The target was a cupin domain-containing protein from Myxococcia.

Target sequence: MADGGSDKPGESRGALGPIATKVLYEDERVRIWDQLIEPGETTGPHHHALPYALVTVEGAPLDVIPVEGFPMMHGSETLSVDLPDRTASVLEAGSYEDARNTGDRPYRAILVEFKQAAQADA

Starting nanobody, numbered sequentially along the chain: QVQLVETGGGLVQAGGSLRLSCATSGFLFDVDEVGWYRQAPGKERELVASIINDHITMYADSVKGRFTISRDNAKNTISLEMNSLKPDDTAVYYCNIKKFGEGGEENWGQGTQVTVSS

Predicted starting complex, target first:
């Protein structure tokens, strides 16, 4: 699909990167990531294709930023998220987002992607 | 299906406060994401605030510092305290639950109108 019109400056659907920094472990059930975001830095645009646990080791305030042209789970406005040390959550797949560390200290987390949807105990 | 009923909307002067409440008919689990969204005429519905378990909160930049979301899983309620209201906060406010797991079910209330006059 050529289309001279699809090469808009600054936009690319193929520019999505990994959800975090480095894969630490992977098998048929899970993929576990290390994530480090230095102050002022971003993850880069990415897509959460799998549900995942987010375990914040060293927290920071983050801006979660929409990726133009793609849905973010929570809408189209940048969100201010406070992620304290040693907290955890489980998040659904689907969001396209970028994330910026707006604090003064590194943000460190472990992400665990679930390759099979967890069966609800209901 | 979980049923959601919002209350607490109304007319208020700029600078005023309102507290919205959402009663749910089903159990809330810590892994469920609960939130408040709003929709002004002609605009898309947008997140106002969201919380996962009692630790992780998210706020739209436009309301940060003025609004506070909370949840009480034992009482099956979700609340939004709205302070320093501005005319731009005028919208229909909806509470929402995104159930984690199979199906990814989303549940929405019917909404409550908040109107902020200058």
């Amino acid at each position: 699909m050529a289309d001279g019109g699809s090469d808009k400056p600054g936009e690319s659907r193929g520019a999505l990167g990994p959800i975090a920094t480095k894969v630490l472990y992977e098998d048929e059930r899970v993929r576990i990531w290390d994530q480090l975001i230095e102050p002022g830095e971003t993850t880069g645009p990415h897509h959460h294709a799998l549900p995942y646990a987010l375990v914040t080791v060293e927290g920071a305030p983050l801006d979660v930023i929409p990726v133009e042209g793609f849905p973010m789970m929570h809408g189209s406005e940048t969100l201010s998220v406070d992620l304290p040390d040693r907290t955890a959550s489980v998040l659904e797949a689907g969001s396209y987002e970028d994330a910026r560390n707006t604090g003064d200290r590194p943000y460190r987390a472990i992400l665990v992607e679930f390759k099979q949807a967890a069966q609800a105990d209901a | 299906q979980v049923q959601l009923v919002e209350t607490g909307g109304g007319l208020v002067q700029a600078g005023g406060s309102l507290r919205l409440s959402c009663a749910t008919s089903g159990f809330l689990f810590d892994v469920d994401e609960v939130g408040w969204y709003r929709q002004a005429p002609g605009k898309e519905r947008e997140l106002v605030a969201s919380i996962i378990n009692d630790h992780i909160t998210m706020y739209a930049d436009s309301v940060k510092g003025r609004f506070t979301i909370s949840r009480d899983n034992a009482k099956n309620t979700i609340s939004l305290e709205m302070n320093s209201l501005k005319p731009d906060d005028t919208a229909v406010y909806y509470c929402n639950i995104k159930k984690f797991g199979e199906g990814g079910e989303e549940n929405w209330g019917q909404g409550t109108q908040v109107t902020v006059s200058s």

All structures and binding changes described here were computed predictions, not measurements.

## Candidate 1

The first swap was phenylalanine 100 to arginine in the binder's CDR3 loop, where the ring had rested against target Pro51, Val90, Leu91 and Glu92. The predicted verdict was a gain, and this became the parent sequence, the basis for further swaps. Arg100 made no lasting contact, so the contacts did not explain the improvement.

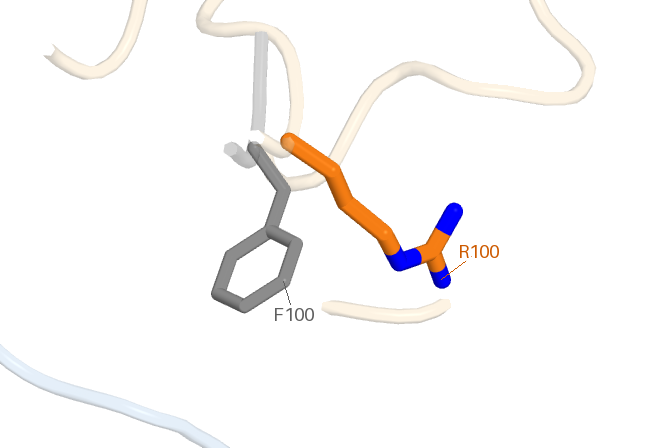
Phenylalanine 100 to arginine, with the old binder overlaid on the new pose: old side chain gray, new orange, and target residues (blue elsewhere) too distant to draw. These views use one predicted model apiece and draw its polar contacts as dashes; the discussion ignores those that don't recur across predictions.

## Candidate 2

This candidate combined glutamate 33 to aspartate in CDR1 with asparagine 53 to aspartate and isoleucine 56 to leucine in CDR2. The originals had, respectively, grazed target His74, hydrogen-bonded to target Ala88's backbone and leaned on target Leu83. The binder was predicted to bind like the parent sequence, which was kept. Asp33 lost contact, Asp53 bonded to target Ser89, and Leu56 reached target Val81 and Leu83, suggesting tolerance for similarly sized side chains.

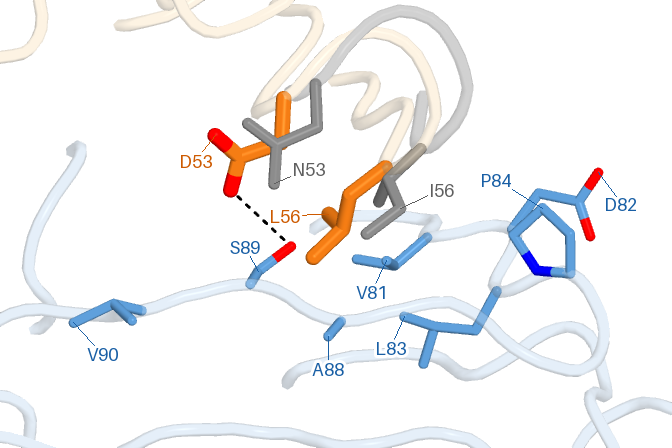
Isoleucine 56 to leucine and asparagine 53 to aspartate, beside target Val81, Leu83 and Ser89.

## Candidate 3

The swaps were glutamate 33 to lysine, methionine 58 to glutamine and lysine 98 to asparagine. Glu33 had brushed target His74, Met58 had covered target His74 and Val81, and Lys98 had lacked a stable partner. Grafting these onto the parent sequence greatly loosened its predicted grip, and they were dropped. No reliable pose emerged; the charge reversal or the loss of hydrophobic packing may have contributed.

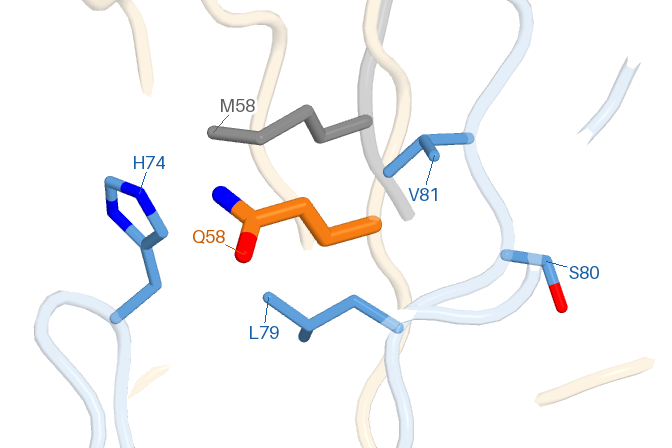
Methionine 58 to glutamine, near target His74, Leu79 and Val81.

## Candidate 4

CDR2 received asparagine 53 to arginine, isoleucine 56 to serine and tyrosine 59 to phenylalanine. Asn53 and Tyr59 had bonded to the target backbone at Ala88 and Ser80, while Ile56 had touched target Leu83. This variant was predicted to bind far worse and was discarded. Its placement was uncertain, but small, polar serine plausibly made a poor partner for the target's leucine.

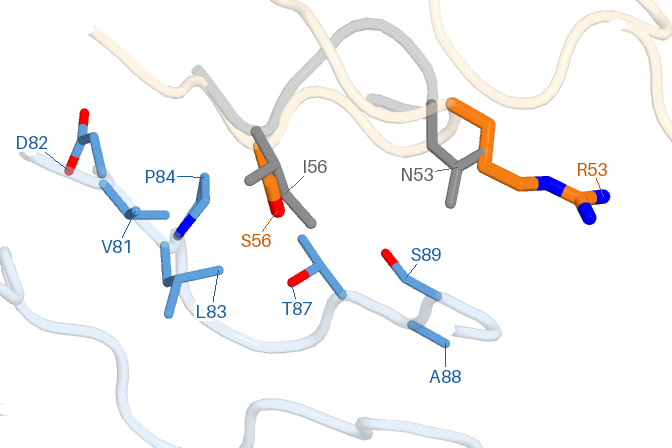
Isoleucine 56 to serine and asparagine 53 to arginine, near target Leu83 and Ala88.

## Candidate 5

Phenylalanine 29 to serine, arginine 100 to phenylalanine and glutamate 102 to arginine replaced binder residues without persistent target contacts. Predicted binding went up, making this the parent sequence. Phe100 met target Leu91 and Glu92, Arg102 grazed target Ala120, and Ser29 stayed clear. Binder Ile52 also settled against target Leu91. Since phenylalanine had fared worse than arginine in the first comparison, its return could not simply be credited.

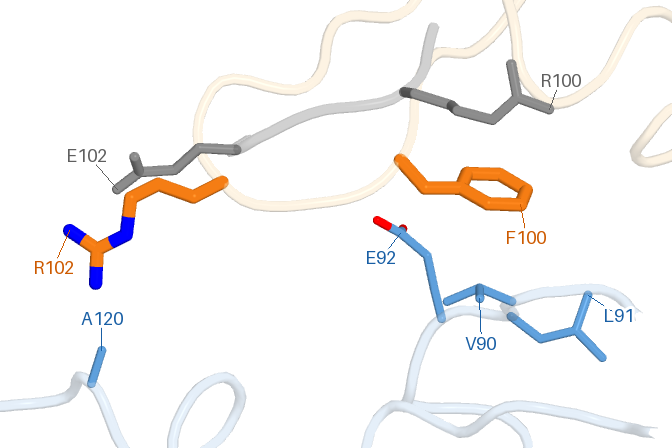
Arginine 100 to phenylalanine and glutamate 102 to arginine, old binder overlaid on the new pose, near target Leu91, Glu92 and Ala120.

## Candidate 6

Next came isoleucine 52 to valine, tyrosine 59 to tryptophan and phenylalanine 100 to aspartate. Ile52 and Phe100 had shared target Leu91, and Tyr59 had paired with target Ser80 through the backbone. Modelled affinity was compromised, so the parent sequence stood. Trp59 kept that bond and touched target Asp82, but Val52 and Asp100 disengaged. Lost packing, or acidic aspartate near target Glu92, could have been responsible.

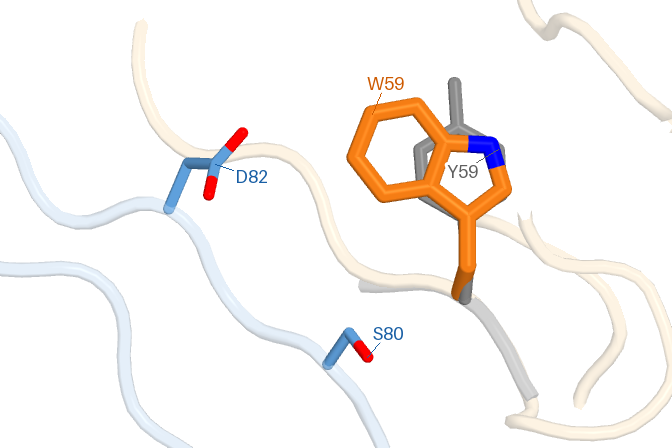
Tyrosine 59 to tryptophan, beside target Ser80 and Asp82.

## Candidate 7

The swaps were isoleucine 52 to leucine, histidine 55 to tryptophan and glycine 101 to tyrosine. Ile52 had touched target Leu91, His55 had bonded to target Ala88 and Ser89, and Gly101's backbone to target Glu92. The computed verdict was a loss, and none was retained. Leu52 shifted to target Ser89, Trp55 kept only packing against target Thr87, and Tyr101 lost contact. The missing hydrogen bonds probably mattered.

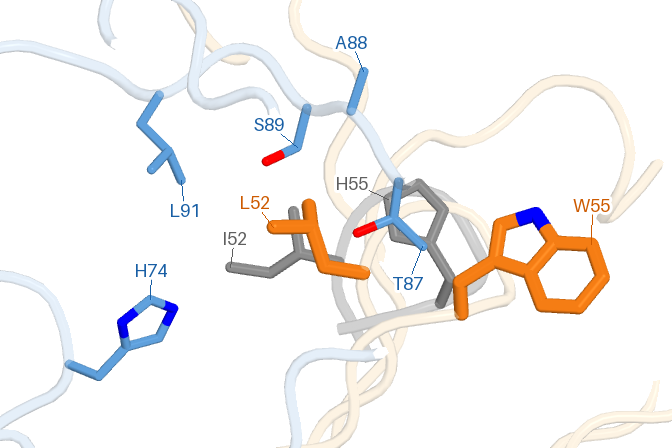
Histidine 55 to tryptophan and isoleucine 52 to leucine, near target Thr87, Ser89 and Leu91.

## Candidate 8

This candidate carried asparagine 53 to leucine, phenylalanine 100 to serine and arginine 102 to methionine. Asn53 had bonded to target Ser89 and Val90, Phe100 had covered target Leu91 and Glu92, and Arg102 had skimmed target Ala120. It was predicted to bind worse than the parent sequence and was set aside. Leu53 touched target Ser89, but its side chain could not hydrogen-bond, and the other replacements made no lasting contact. Either deficit might have hurt.

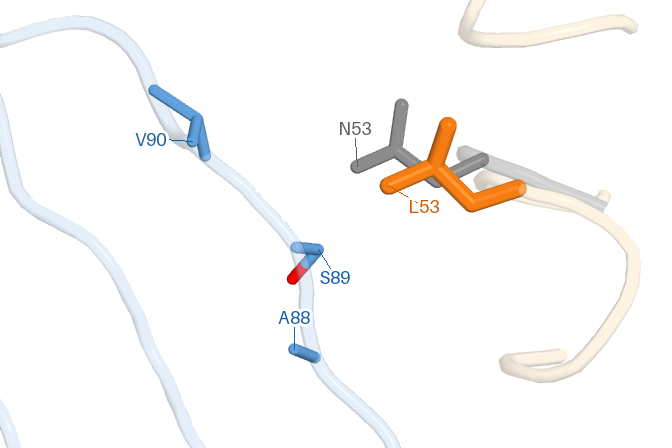
Asparagine 53 to leucine, beside target Ala88, Ser89 and Val90.

## Candidate 9

Glutamate 106 to glutamine neutralized a CDR3 residue with no regular target partner. The swap left the predicted grip essentially unchanged and was not adopted. Gln106 also stayed off the target, suggesting that this charge mattered little.

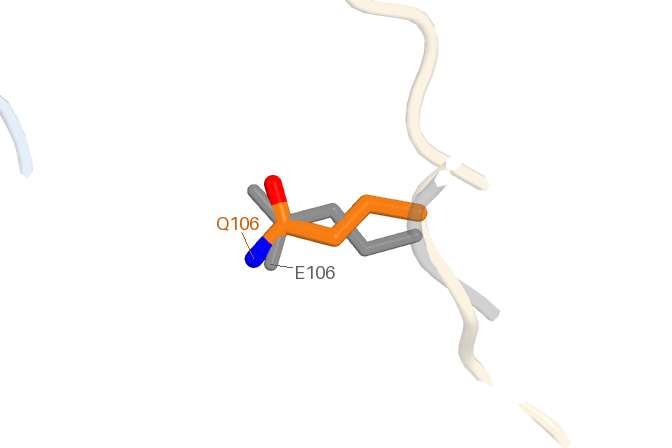
Glutamate 106 to glutamine, with no target residue close enough to draw.

## Candidate 10

Valine 34 to leucine enlarged a CDR1 residue outside the interface. The variant was expected to bind about the same, and the parent sequence remained. Leu34 found no target partner either, consistent with a tolerated hydrophobic exchange.

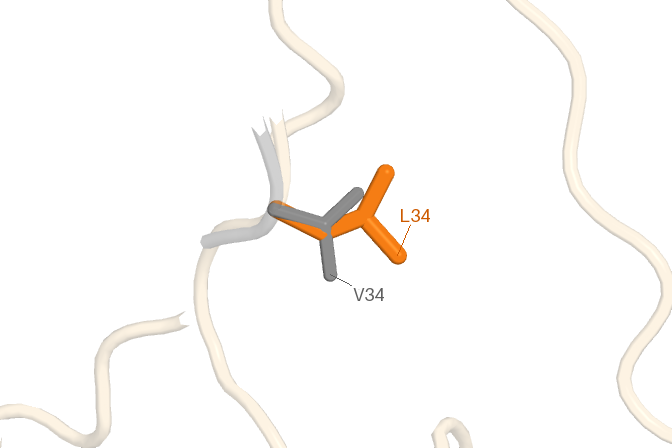
Valine 34 to leucine, with no target residue within drawing range.

## Candidate 11

CDR2 took asparagine 53 to valine, isoleucine 56 to histidine and threonine 57 to histidine. Asn53 had bonded to target Ser89 and Val90, Ile56 had met target Leu83, and Thr57 had paired backbones with target Asp82. Predicted binding fell sharply, and the swaps were rejected. The pose was too uncertain to interpret, though, as in candidate 4, losing Asn53 while making position 56 polar was a plausible cause.

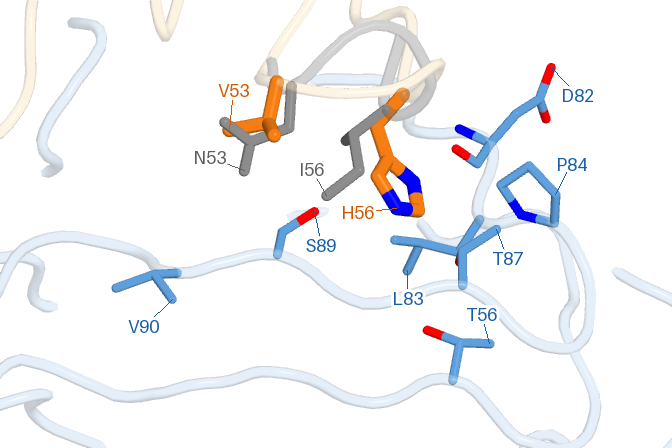
Asparagine 53 to valine and isoleucine 56 to histidine, overlaid on the earlier pose near target Leu83 and Ser89.

## Candidate 12

The swaps were serine 50 to asparagine, tyrosine 59 to serine and arginine 102 to glycine. Ser50 and Arg102 had lightly touched target His74 and Ala120, respectively, and Tyr59 had bonded to target Ser80. Computed affinity declined, leaving the parent sequence in place. Asn50 bonded to target His74 and Ser59 preserved the backbone bond, but binder Gly101 released target Glu92, perhaps because another glycine loosened CDR3.

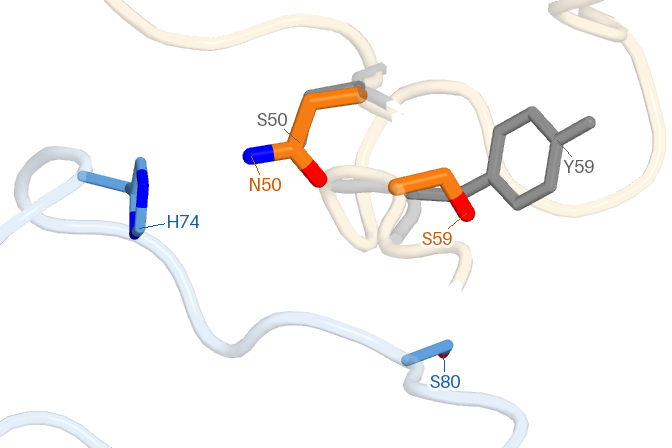
Tyrosine 59 to serine and serine 50 to asparagine, with target His74 and Ser80.

## Candidate 13

Asparagine 53 to aspartate accompanied methionine 58 to phenylalanine and phenylalanine 100 to serine. On the target, the first position had contacted Ser89 and Val90, the second His74 and Val81, and the third Leu91 and Glu92. The predicted verdict was a loss, so nothing carried forward. Asp53 held target Ser89, Phe58 added target Leu79, and Ser100 disengaged. Framework hydrogen bonds to target Ser76, Glu77 and Thr78 were lost, possibly because the bulkier ring shifted the binder.

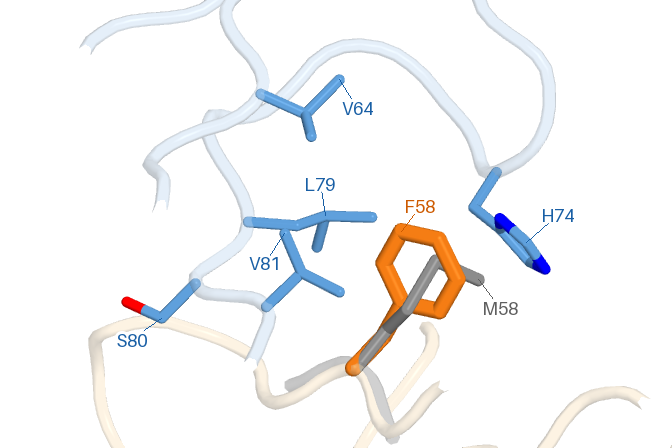
Methionine 58 to phenylalanine, among target His74, Leu79 and Val81.

## Candidate 14

This candidate combined methionine 58 to asparagine, tyrosine 59 to isoleucine and phenylalanine 100 to arginine. The originals had contacted target His74 and Val81, target Ser80, and target Leu91 and Glu92, respectively. The binder was modelled as binding worse than the parent sequence, which stayed. Asn58 retained only target Val81, Ile59 kept the backbone bond, and Arg100 bonded to target Val90. Because arginine had helped earlier, suspicion fell more on the CDR2 swaps.

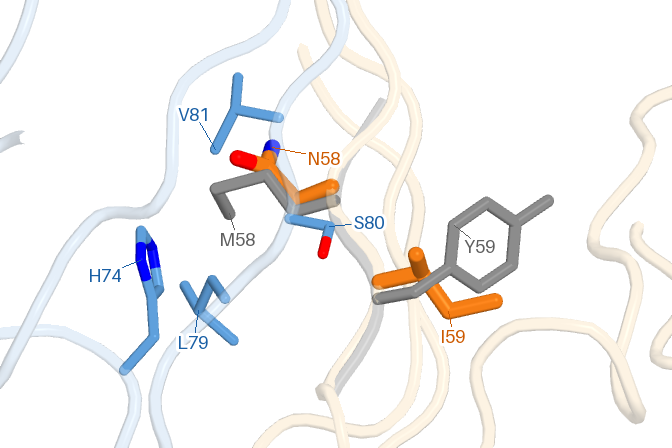
Methionine 58 to asparagine and tyrosine 59 to isoleucine, near target His74, Ser80 and Val81.

## Candidate 15

The swaps were serine 50 to arginine, phenylalanine 100 to leucine and arginine 102 to serine. Ser50 had grazed target His74, Phe100 had rested on target Leu91 and Glu92, and Arg102 had brushed target Ala120. Together they improved the predicted grip, giving a new parent sequence. Arg50 lay against target His74, Leu100 met target Val90, and Ser102 stayed clear. Binder Tyr37 and Leu47 gained hydrogen bonds to target His74 as binder Glu33 let go, so closer framework engagement may have helped.

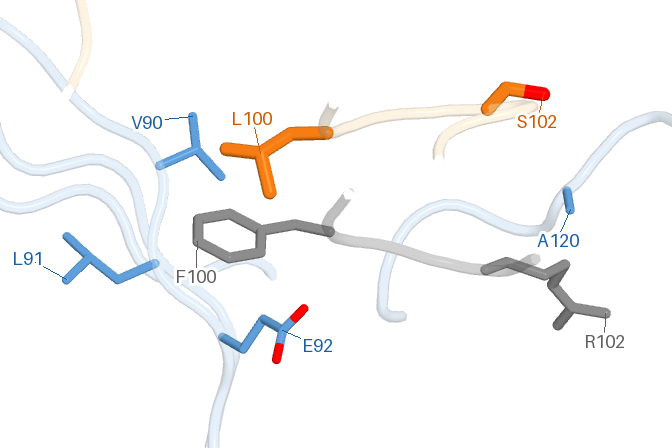
Phenylalanine 100 to leucine and arginine 102 to serine, near target Val90, Leu91 and Ala120.

## Candidate 16

Serine 29 to alanine came with arginine 50 to serine and lysine 98 to arginine. Ser29 had been unengaged, Arg50 had pressed against target His74, and Lys98 had formed a salt bridge with target Glu92. Predicted binding went down, and the parent sequence held. Ala29 remained clear and Arg98 kept the bridge, but Ser50 lost contact. That loss seemed the likeliest cause, although it was not isolated.

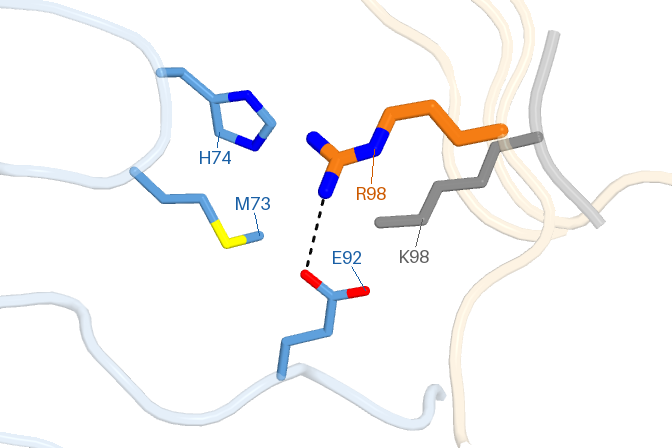
Lysine 98 to arginine, with target Met73, His74 and Glu92.

## What the predictions favored

Candidate 15 was best overall, with a confidently modelled interface and far better predicted binding than the start. Its net swaps were phenylalanine 29 to serine, serine 50 to arginine, phenylalanine 100 to leucine and glutamate 102 to serine.

Final sequence: QVQLVETGGGLVQAGGSLRLSCATSGFLSDVDEVGWYRQAPGKERELVARIINDHITMYADSVKGRFTISRDNAKNTISLEMNSLKPDDTAVYYCNIKKLGSGGEENWGQGTQVTVSS

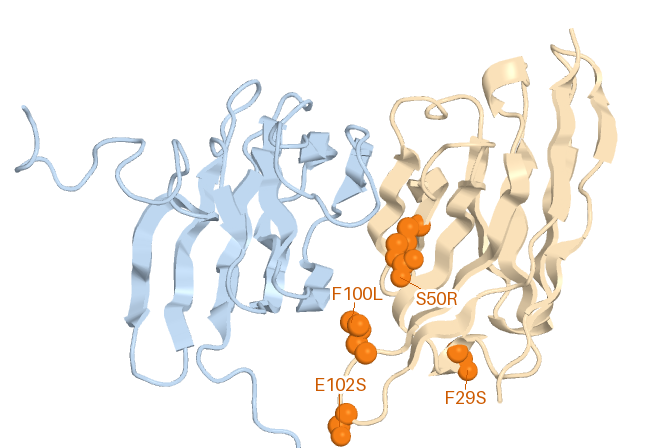
The final complex, with the target pale blue, the binder pale orange and changed side chains as orange spheres.

The predictions favored backbone pairing of binder Thr57, Tyr59 and Asp61 with target Asp82, Ser80 and Thr78, supported by framework Tyr37, Glu46, Leu47 and Ser62 along the target's His74 loop. Side-chain preferences, mostly inferred from combined swaps, were for hydrophobic residues at binder positions 56 and 58 against target Leu79, Val81 and Leu83, a small hydrogen-bonding residue at 53, and retention of His55 and Tyr59. The favored design also placed Arg50 against target His74 and Lys98 opposite target Glu92.

Binder position 100 accepted leucine, phenylalanine or arginine depending on context, whereas serine and aspartate appeared there only in losses. Above all, the predictions argued against combinations that made position 56 polar or paired a polar 58 with a charge reversal at 33.